Side-chain swaps in a minibinder for an archaeal 4'-phosphopantetheinyl transferase domain-containing protein

Target sequence: MKMWNPAAPPAPLDLPMGTPQGVTAAWIPVRATEPTAPPPDVREVPLVNRNEAMRFKSAKRAEEHASGRYLLAQLLFISGYDPNLLRIDRDAYRRPMIAGLDFPPSVSIAHSGGVAAVVIGPNRLAIGLDLEPLDVTRQRNILPLMASPGERKLLGKLWDEDAEEASVRTTELWVAKEAILKATGLGMGLAPQSFTAEGLHEVQIPNRGIFHILRSQVEFDGRPFALSLSYQN

Starting binder, 80 residues: SDDDDDDRLTNEQLEAKIRQILADYYGSSGSEEYKKALAYALENIDAIQALLYQDSVRDELDREMMLKRFVTGLAKQLEQ

Computed backbone of the complex, before any changes:
């Protein structure tokens, strides 16, 4: 049996105010953005599924995946789990799920802009985490793909008035919607245009109930990111 | 942007996938609803392309599911 023995605990990730009890999170830089040493074989990283690992077409994508799974193993280890006895399965909409326990913690994994982040929480808490850099210009043209009619009108007007602020607000909305979609487990089966999240602390999702929306801006190595955590009790 | 650019779908390839998704969604490719949805999706093809290949999208399976989400979301907007 191979043991993945983390050299140091992962950096804690500050979650937004209002995050439920029992939720913990961490982040690391994606290894592909710090290429000073050869990456480990992704098939040897804890919690990597070998069939998924064989489908990566580039080293960059393999390292992004491995960074997230290594980070999750570190977070699970400091939280009292043995990650060598666990695995990550995916549900029907490819949401990651911890397996190997009767009542595993809930999990959400995100990476963007050279950062990997992971959150775990109590088994009964549905959670979704997303983040995106704010120093990358979003484009107005994504609004039809993600905004409800009211959001599209509101943000479209902001784009006319202040494109820099509109880019930030559009990114924050995108991140919130992705976090909600992850928390619902409906992922690709729920159209983000079908619900409104802008300016709200919760959203009603048909046949699933109410999802809370938490938002913050965080920095990683001086780079600003929008971050959102969505959850349902 | 290394070898990932060689794996990126062209807009022509992306259009073919959009046509298939909408044919499945409507059950045919001859309806007026299909034609309107196709035109709308093609109006947004550059945005679809940009989001499918953003840094946070991990693999081709997630990309395929995201594409389906974008295209069916646009179609549903026209039904409203």
């Amino acid at each position: 049996m191979k043991m993945w023995n983390p050299a140091a605990p992962p950096a804690p990730l500050d979650l937004p105010m209002g995050t439920p009890q029992g939720v913990t999170a961490a982040w690391i830089p994606v290894r592909a953005t710090e290429p000073t040493a050869p990456p480990p074989d992704v098939r040897e990283v804890p919690l990597v599924n070998r069939n998924e690992a064989m489908r990566f077409k580039s080293a960059k994508r393999a390292e992004e995946h491995a960074s997230g799974r290594y980070l999750l193993a570190q977070l699970l280890f400091i939280s009292g789990y043995d990650p060598n006895l666990l695995r990550i399965d995916r549900d029907a909409y490819r949401r990651p799920m911890i397996a190997g326990l009767d009542f595993p913690p809930s999990v959400s994994i995100a990476h963007s802009g050279g950062v990997a982040a992971v959150v775990i929480g109590p088994n009964r808490l549905a959670i979704g985490l997303d983040l995106e850099p704010l120093d990358v210009t979003r484009q107005r043209n994504i609004l039809p793909l993600m905004a409800s009619p009211g959001e599209r009108k509101l943000l479209g007007k902001l784009w006319d008035e202040d494109a820099e602020e509109a880019s930030v607000r559009t990114t924050e909305l995108w991140v919130a919607k992705e976090a909600i979609l992850k928390a619902t487990g409906l992922g690709m089966g729920l159209a983000p245009q079908s619900f409104t999240a802008e300016g709200l602390h919760e959203v009603q999702i048909p046949n699933r109930g109410i999802f809370h929306i938490l938002r913050s801006q965080v920095e990683f190595d001086g780079r600003p990111f929008a971050l959102s955590l969505s959850y349902q009790n | 942007s290394d070898d990932d650019d060689d794996d990126r779908l062209t807009n022509e390839q992306l259009e073919a996938k959009i046509r298939q998704i909408l044919a499945d969604y409507y059950g045919s490719s001859g309806s007026e609803e299909y034609k309107k949805a196709l035109a709308y999706a093609l109006e947004n093809i550059d945005a679809i392309q940009a989001l499918l290949y953003q840094d946070s999208v991990r693999d081709e399976l997630d990309r395929e599911m995201m594409l389906k989400r974008f295209v069916t979301g646009l179609a549903k907007q026209l039904e409203q």

The site on this transferase domain-containing protein has a hydrophobic region, including target Pro144, Leu145, Trp174 and Met188, which meets the binder's second and third helices. The acidic loop between those helices faces a largely basic region around target Lys60, Arg61, Arg90 and Arg94. All structures and binding outcomes here come from computational prediction, not measurement.

Each variant is made from the current lead, initially the starting binder, and compared with it. Swaps carry forward only when a variant becomes the lead. Residues belong to the binder unless introduced as the target's.

What follows from p.Ser56Glu/p.Arg69His? Loop residue Ser56 hydrogen-bonds to target Glu132, while Arg69 in helix 3 forms a salt bridge with target Glu178 and lies against target Met188.

Prediction: The variant ranks far worse, with no reliable placement on the target. Short, mostly neutral histidine probably cannot replace arginine, and Glu56 may repel target Glu132.

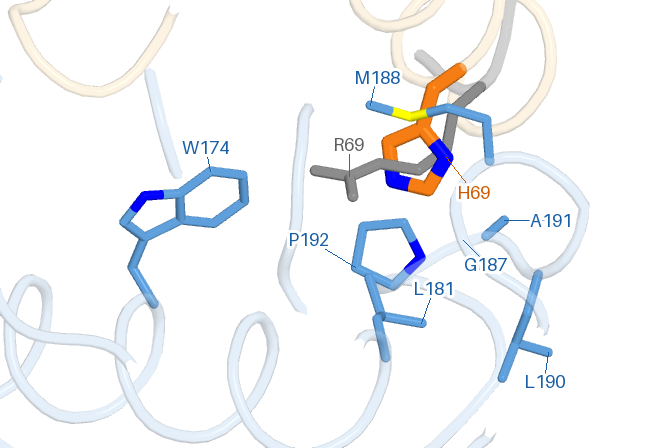
The p.Arg69His swap near target Trp174 and Met188, with the old side chain gray, the new one orange and target residues blue. In every panel, a dashed line is a polar contact in that particular model; a bond that most other predictions lack is treated as absent in the text.

How does p.Asn44Tyr/p.Asp55Glu/p.Leu61Gln fare? Asn44 in helix 2 touches target Pro144, loop residue Asp55 pairs with target Lys60 and Arg61, and Leu61 in helix 3 rests against target Arg94.

Prediction: Predicted binding is essentially unchanged. Glu55 loses those salt bridges, while Tyr44 adds contact with target Asn141 and Gln61 hydrogen-bonds to target Arg94. Gains and losses may cancel.

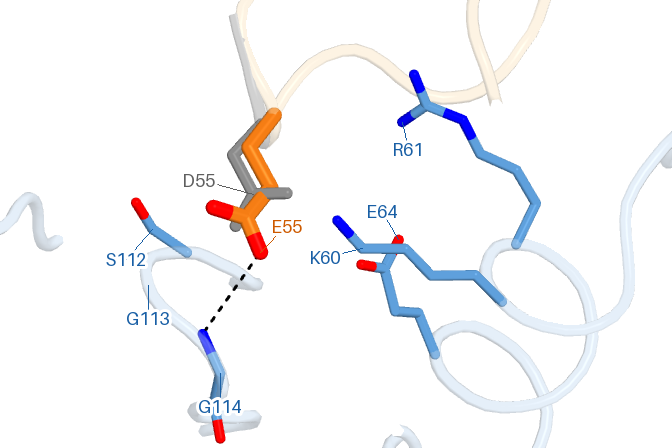
The p.Asp55Glu swap beside target Lys60, Arg61 and Gly114.

What does p.Leu61Ile/p.Gly73Glu do? Both sit in helix 3, where Leu61 contacts target Arg94 and Gly73 grazes target Ala191 and Gln193.

Prediction: It ranks far worse. Ile61 keeps its contact and Glu73 settles against target Ala191 and Gln193, but Tyr40 and Met65 lose contacts. The added bulk at position 73 may disturb the fit.

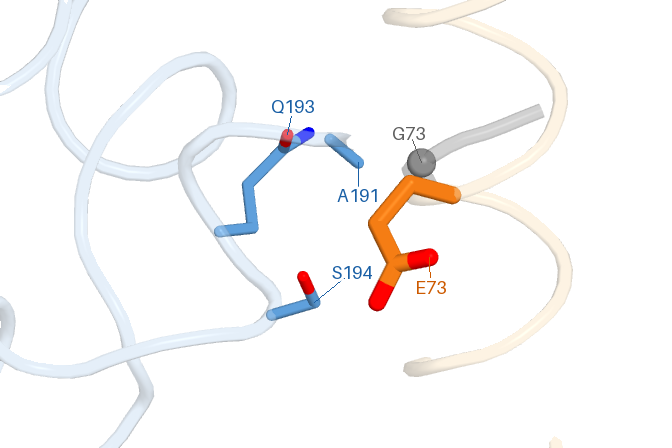
The p.Gly73Glu swap facing target Ala191 and Gln193.

What about p.Arg69Met/p.Leu74Tyr? Arg69 pairs with target Glu178, and Leu74, further along helix 3, covers target Pro144 and Leu145.

Prediction: Predicted binding is far weaker, and no dependable complex emerges. Methionine cannot form the salt bridge and tyrosine may crowd the hydrophobic patch; either could be responsible.

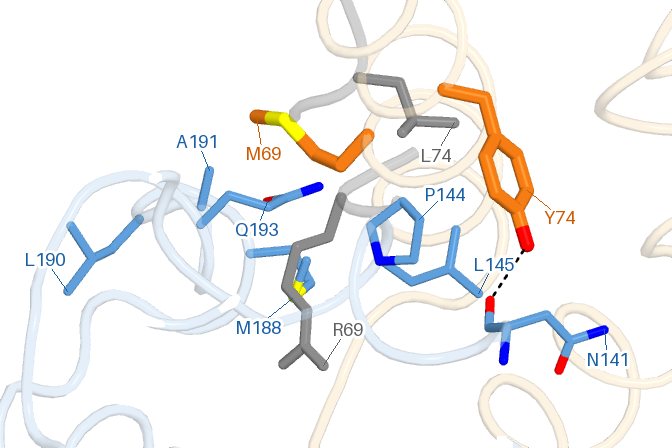
The p.Arg69Met/p.Leu74Tyr swaps with target Pro144, Leu145 and Met188.

Where does p.Asp6Glu/p.Leu61Ile/p.Phe70Thr rank? Asp6, near the N-terminus, has no regular partner, Leu61 touches target Arg94, and Phe70 in helix 3 meets target Leu145 and Trp174.

Prediction: It ranks better and becomes the current lead. Glu6 stays free, Ile61 keeps its contact, and Thr70 retains only target Leu145. Gln54 and Gln77 gain hydrogen bonds to target Arg61 and Ala147, respectively. A smaller residue at position 70 may let the binder settle differently, though no swap is tested alone.

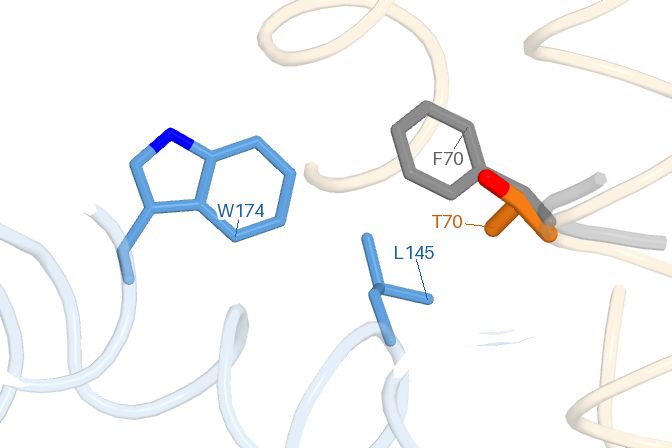
The p.Phe70Thr swap beside target Leu145 and Trp174.

How does p.Tyr40Leu/p.Ala47Glu/p.Leu74Phe compare? In helix 2, Tyr40 hydrogen-bonds to target Arg152 and Ala47 touches target Asn141 and Leu145. Leu74 covers target Pro144 and Leu145.

Prediction: This variant ranks far worse. Leu40 loses touch with the target, although Glu47 hydrogen-bonds to target Asn141 and Phe74 keeps leucine's partners. Losing the tyrosine hydroxyl, along with hydrogen bonds at Gln54, Asp55 and Gln77, plausibly outweighs the gain.

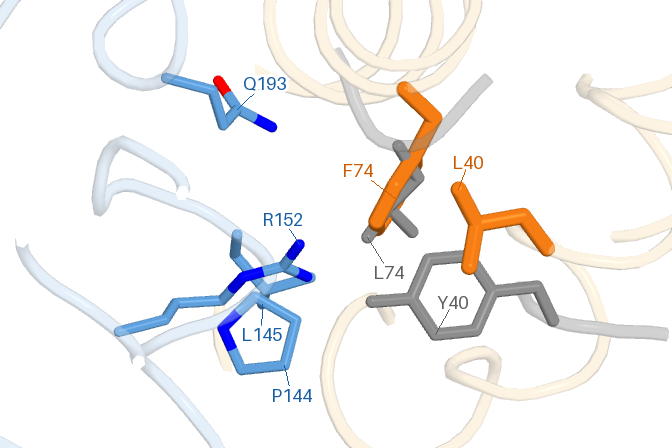
The p.Tyr40Leu/p.Leu74Phe swaps with target Pro144, Leu145 and Arg152.

What happens with p.Asp4Leu/p.Gln54Ala/p.Met65Ile? Among the loop residues, Asp4 hydrogen-bonds to target Ser58 and Gln54 has a backbone hydrogen bond with target Arg61. Met65 in helix 3 contacts target Tyr93 and Met188.

Prediction: Modelled binding is far weaker. Leu4 has no partner, Ala54 meets target Trp174, and Ile65 keeps only target Met188. The binder shifts, separating Asp55 from target Lys60 and Ile48 from target Leu145, which likely contributes.

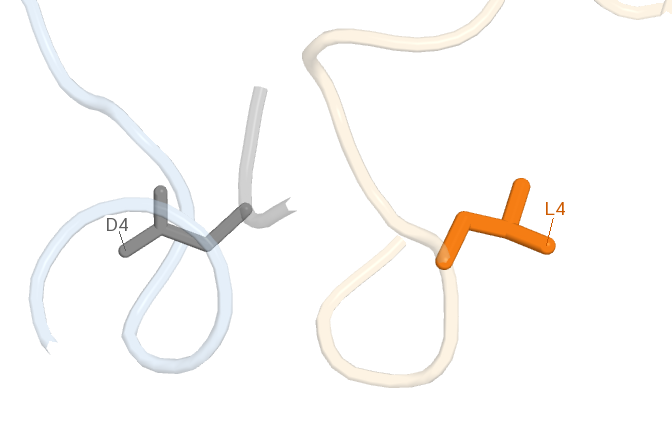
The p.Asp4Leu swap, with the old binder overlaid on the new pose and no target residue near enough to draw.

What is the effect of p.Asp2Arg/p.Asp59Ser? Asp2 makes no lasting contact, while loop residue Asp59 forms salt bridges with target Arg55 and Arg94.

Prediction: The pair ranks far worse. Arg2 remains free, and Ser59 only brushes target Phe56 and Arg94. Removing an acid from between target arginines is the likeliest cause.

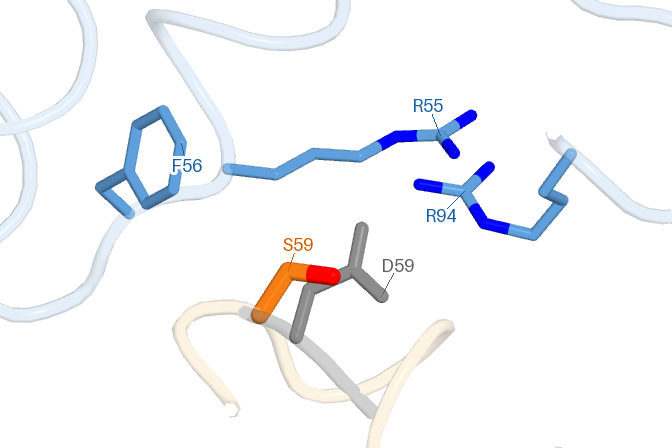
The p.Asp59Ser swap near target Arg55, Phe56 and Arg94.

How does p.Asp55Glu/p.Asp62Gly/p.Lys76Gln perform? Asp55 engages target Lys60, Arg61 and Gly113. In helix 3, Asp62 pairs with target Arg94 and Lys76 is unengaged.

Prediction: Predicted binding is weaker. Glu55 keeps only its bond to target Gly113, Gly62 loses the salt bridge, and Gln76 skims target Ala191. Since Glu55 appeared earlier without a net cost, suspicion leans toward glycine, which can also loosen a helix.

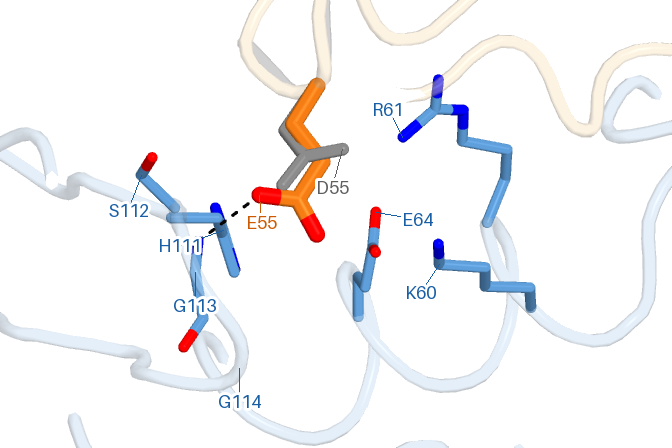
The p.Asp55Glu swap with target Lys60, Arg61 and Gly113.

What comes of p.Leu51Lys/p.Asp62Asn/p.Arg69Phe? Leu51 in helix 2 nestles against target Leu145 and Trp174, Asp62 pairs with target Arg94, and Arg69 with target Glu178.

Prediction: It ranks far worse, and its position on the target is uncertain. Putting a charge against a hydrophobic patch while removing paired charges probably undermines the interface.

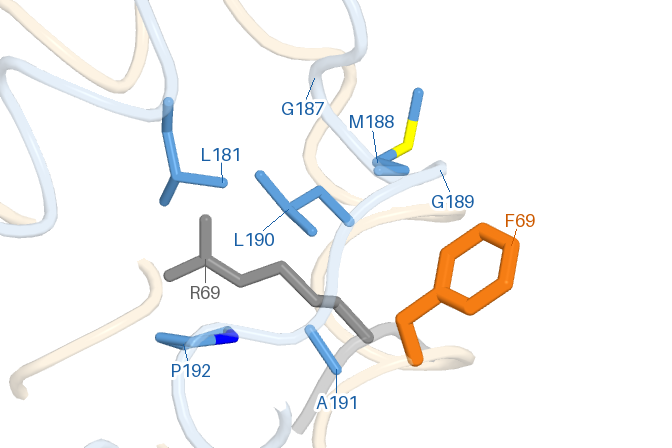
The p.Arg69Phe swap among target Leu181, Met188 and Pro192.

And p.Leu51Lys/p.Asp55Ala/p.Leu74Trp? Leu51 and Leu74 both contact target Leu145, while Asp55 pairs with target Lys60.

Prediction: Computed binding is far weaker, with no trustworthy arrangement to inspect. A buried lysine, a missing carboxylate or an oversized tryptophan could each contribute.

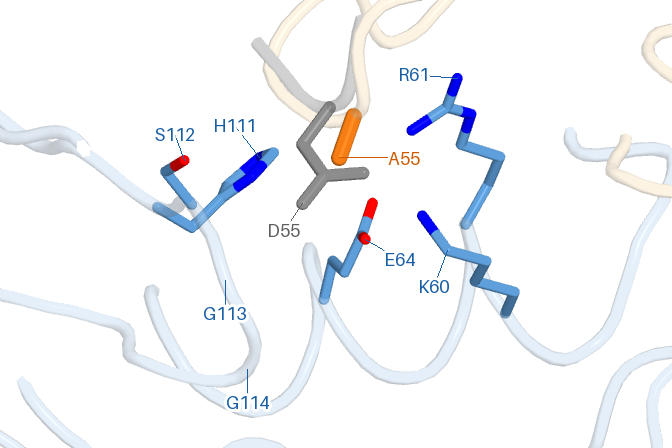
The p.Asp55Ala swap near target Lys60 and Arg61, with the variant overlaid on the earlier design's pose.

Where does p.Asp2Gln/p.Ile48Met/p.Val57Thr land? Asp2 is free, Ile48 in helix 2 touches target Leu145, and loop residue Val57 just reaches target Arg61.

Prediction: It ranks about level with the current lead, which stays. Gln2 is free, Met48 retains its contact, and Thr57 hydrogen-bonds to target His111. The lost salt bridge between Asp55 and target Lys60 may offset the gains.

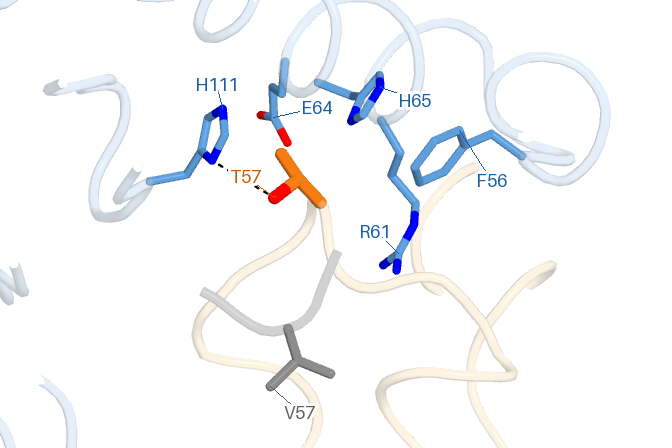
The p.Val57Thr swap near target Glu64, His65 and His111, with the old binder overlaid on the new pose.

What do the loop swaps p.Gln54Glu/p.Arg58Gln bring? Gln54 has a backbone hydrogen bond with target Arg61, and Arg58 lies near target Arg90 and Arg94.

Prediction: Predicted binding is stronger, making this the current lead. Glu54 adds a salt bridge to target Arg138, despite nearby target Glu132. Gln58 hydrogen-bonds to target Glu64 and touches target His111. Both swaps plausibly suit the basic surroundings, one adding attraction and the other relieving repulsion.

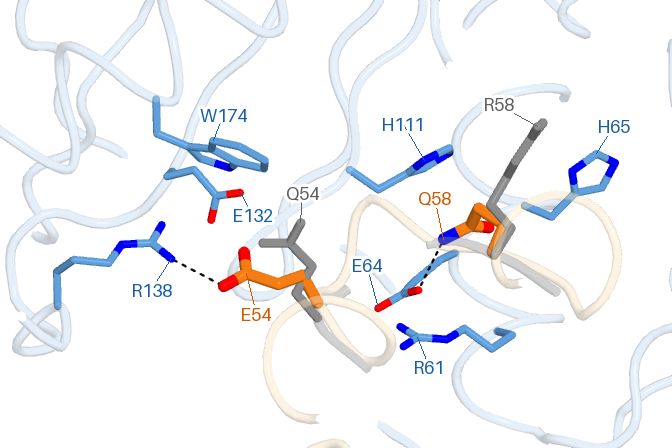
The p.Gln54Glu/p.Arg58Gln swaps with target Glu64, His111 and Arg138.

How does p.Ala47Leu/p.Arg69Lys fare? Ala47 touches target Asn141 and Leu145. Arg69 pairs with target Glu178 and runs along target Met188, Leu190 and Pro192.

Prediction: The variant ranks far worse. Leu47 trades target Leu145 for target Gln139, Lys69 retains only target Pro192, and Tyr40 releases target Arg152. Positive charge alone seems insufficient at position 69, though leucine may also displace helix 2.

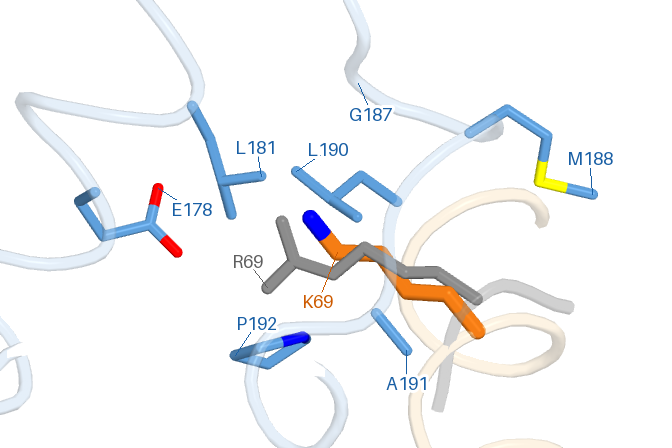
The p.Arg69Lys swap near target Glu178, Met188 and Pro192.

What follows from p.Ala47Gly/p.Leu51Asn/p.Tyr53Phe in helix 2? Ala47 and Leu51 contact target Leu145, Leu51 also meets target Trp174, and Tyr53 has a backbone hydrogen bond with target Arg61.

Prediction: Binding is predicted to be weaker. Phe53 preserves the backbone bond, but Gly47 and Asn51 hardly reach the target, and Ile48 leaves target Leu145. Reduced hydrophobic packing is the likely cost.

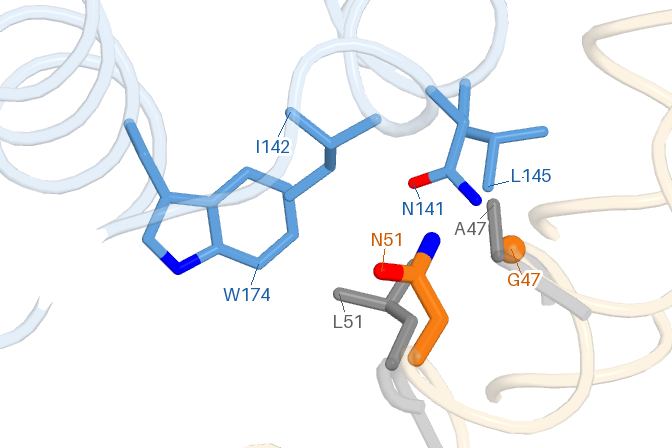
The p.Ala47Gly/p.Leu51Asn swaps facing target Asn141, Leu145 and Trp174.

What about p.Asp7Lys/p.Arg69Met? Asp7, in the N-terminal loop, grazes target Lys57, and Arg69 pairs with target Glu178.

Prediction: It ranks worse. Lys7 has no partner, while Met69 still lies against target Met188 and Pro192 without the salt bridge. Packing appears to replace only part of arginine's role, although the charge reversal at position 7 may matter too.

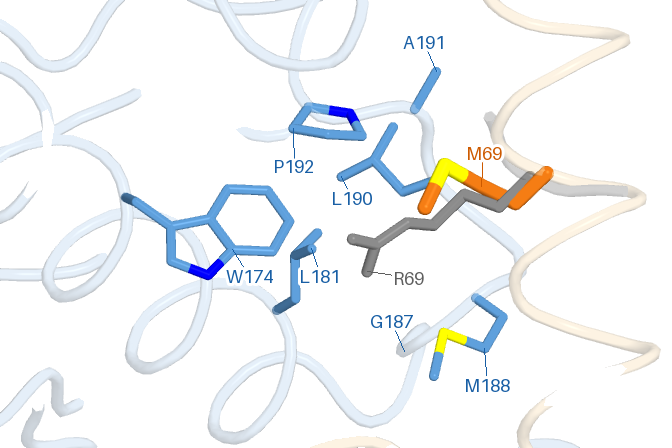
The p.Arg69Met swap beside target Met188, Ala191 and Pro192.

How does p.Tyr25Arg/p.Gln58Glu/p.Met65Leu compare? Tyr25 in helix 1 makes no consistent contact, Gln58 hydrogen-bonds to target Glu64, and Met65 touches target Tyr93, Arg94 and Met188.

Prediction: It ranks better and takes over as the current lead. Glu58 forms a salt bridge with target Arg90 and hydrogen-bonds to target His65 and His111. Arg25 stays free, and Leu65 retains target Arg94 and Met188. The new charge pair is a plausible explanation, though the other swaps may contribute.

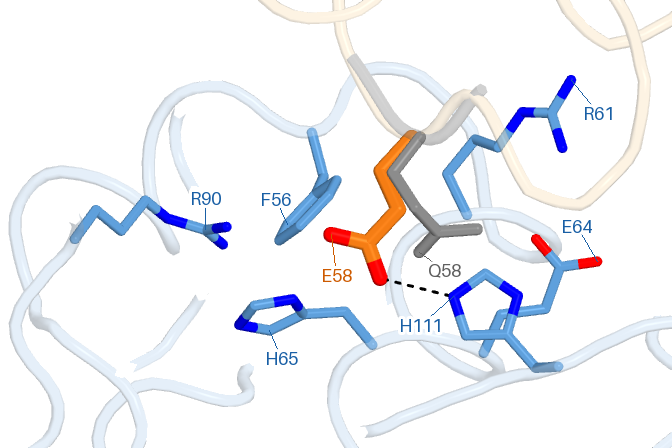
The p.Gln58Glu swap with target His65, Arg90 and His111.

What does p.Glu6Ala/p.Ala47Thr/p.Asp55Ser do? Glu6 now pairs with target Arg61, Ala47 touches target Asn141 and Leu145, and Asp55 bonds with target Lys60, Arg61, His111 and Gly113.

Prediction: Predicted binding is far weaker. Ala6 touches target Lys57 and Thr47 hydrogen-bonds to target Asn141, but Ser55 merely brushes target Glu132 and Trp174. Losing the Asp55 network probably matters most.

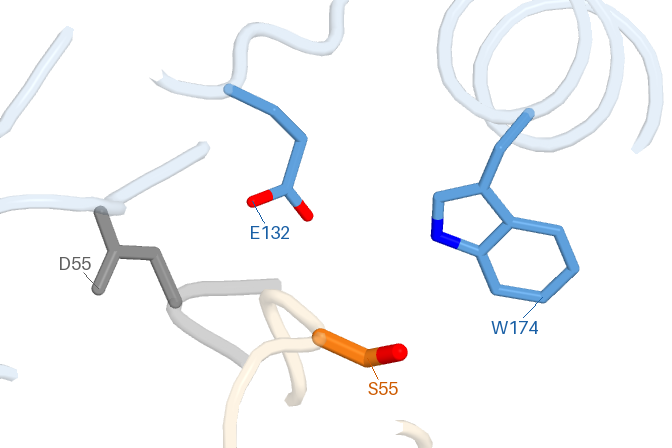
The p.Asp55Ser swap near target Glu132 and Trp174, with the old binder overlaid on the new pose.

The best design overall carries p.Asp6Glu/p.Tyr25Arg/p.Gln54Glu/p.Arg58Glu/p.Leu61Ile/p.Met65Leu/p.Phe70Thr. It ranks far better than the start, and its interface is predicted with confidence.

Final sequence: SDDDDEDRLTNEQLEAKIRQILADRYGSSGSEEYKKALAYALENIDAIQALLYEDSVEDEIDRELMLKRTVTGLAKQLEQ

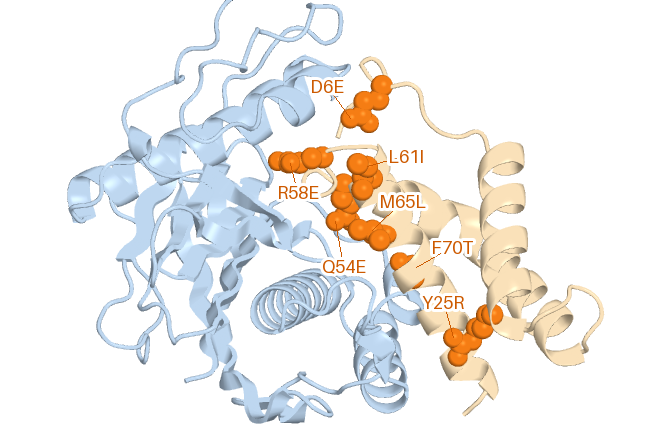
The final complex, with the target pale blue, the binder pale orange and side chains that differ from the start as orange spheres.

The predictions favor an acidic loop and helix start against the target's basic region: Glu54 for target Arg138, Asp55 for target Lys60, Glu58 for target Arg90, and Asp59 and Asp62 for target Arg94. They also favor Arg69, which combines a salt bridge to target Glu178 with packing around target Met188, and Tyr40 as a hydrogen-bond partner for target Arg152. Around target Leu145, they prefer small or aliphatic side chains: Ala47, Ile48, Leu51, Thr70 and Leu74.

Because the swaps come in groups, individual roles remain inferences. The patterns to avoid are removing interface acids, placing positive charge at position 58, replacing Arg69, making position 51 polar, and adding bulk at positions 47, 73 or 74.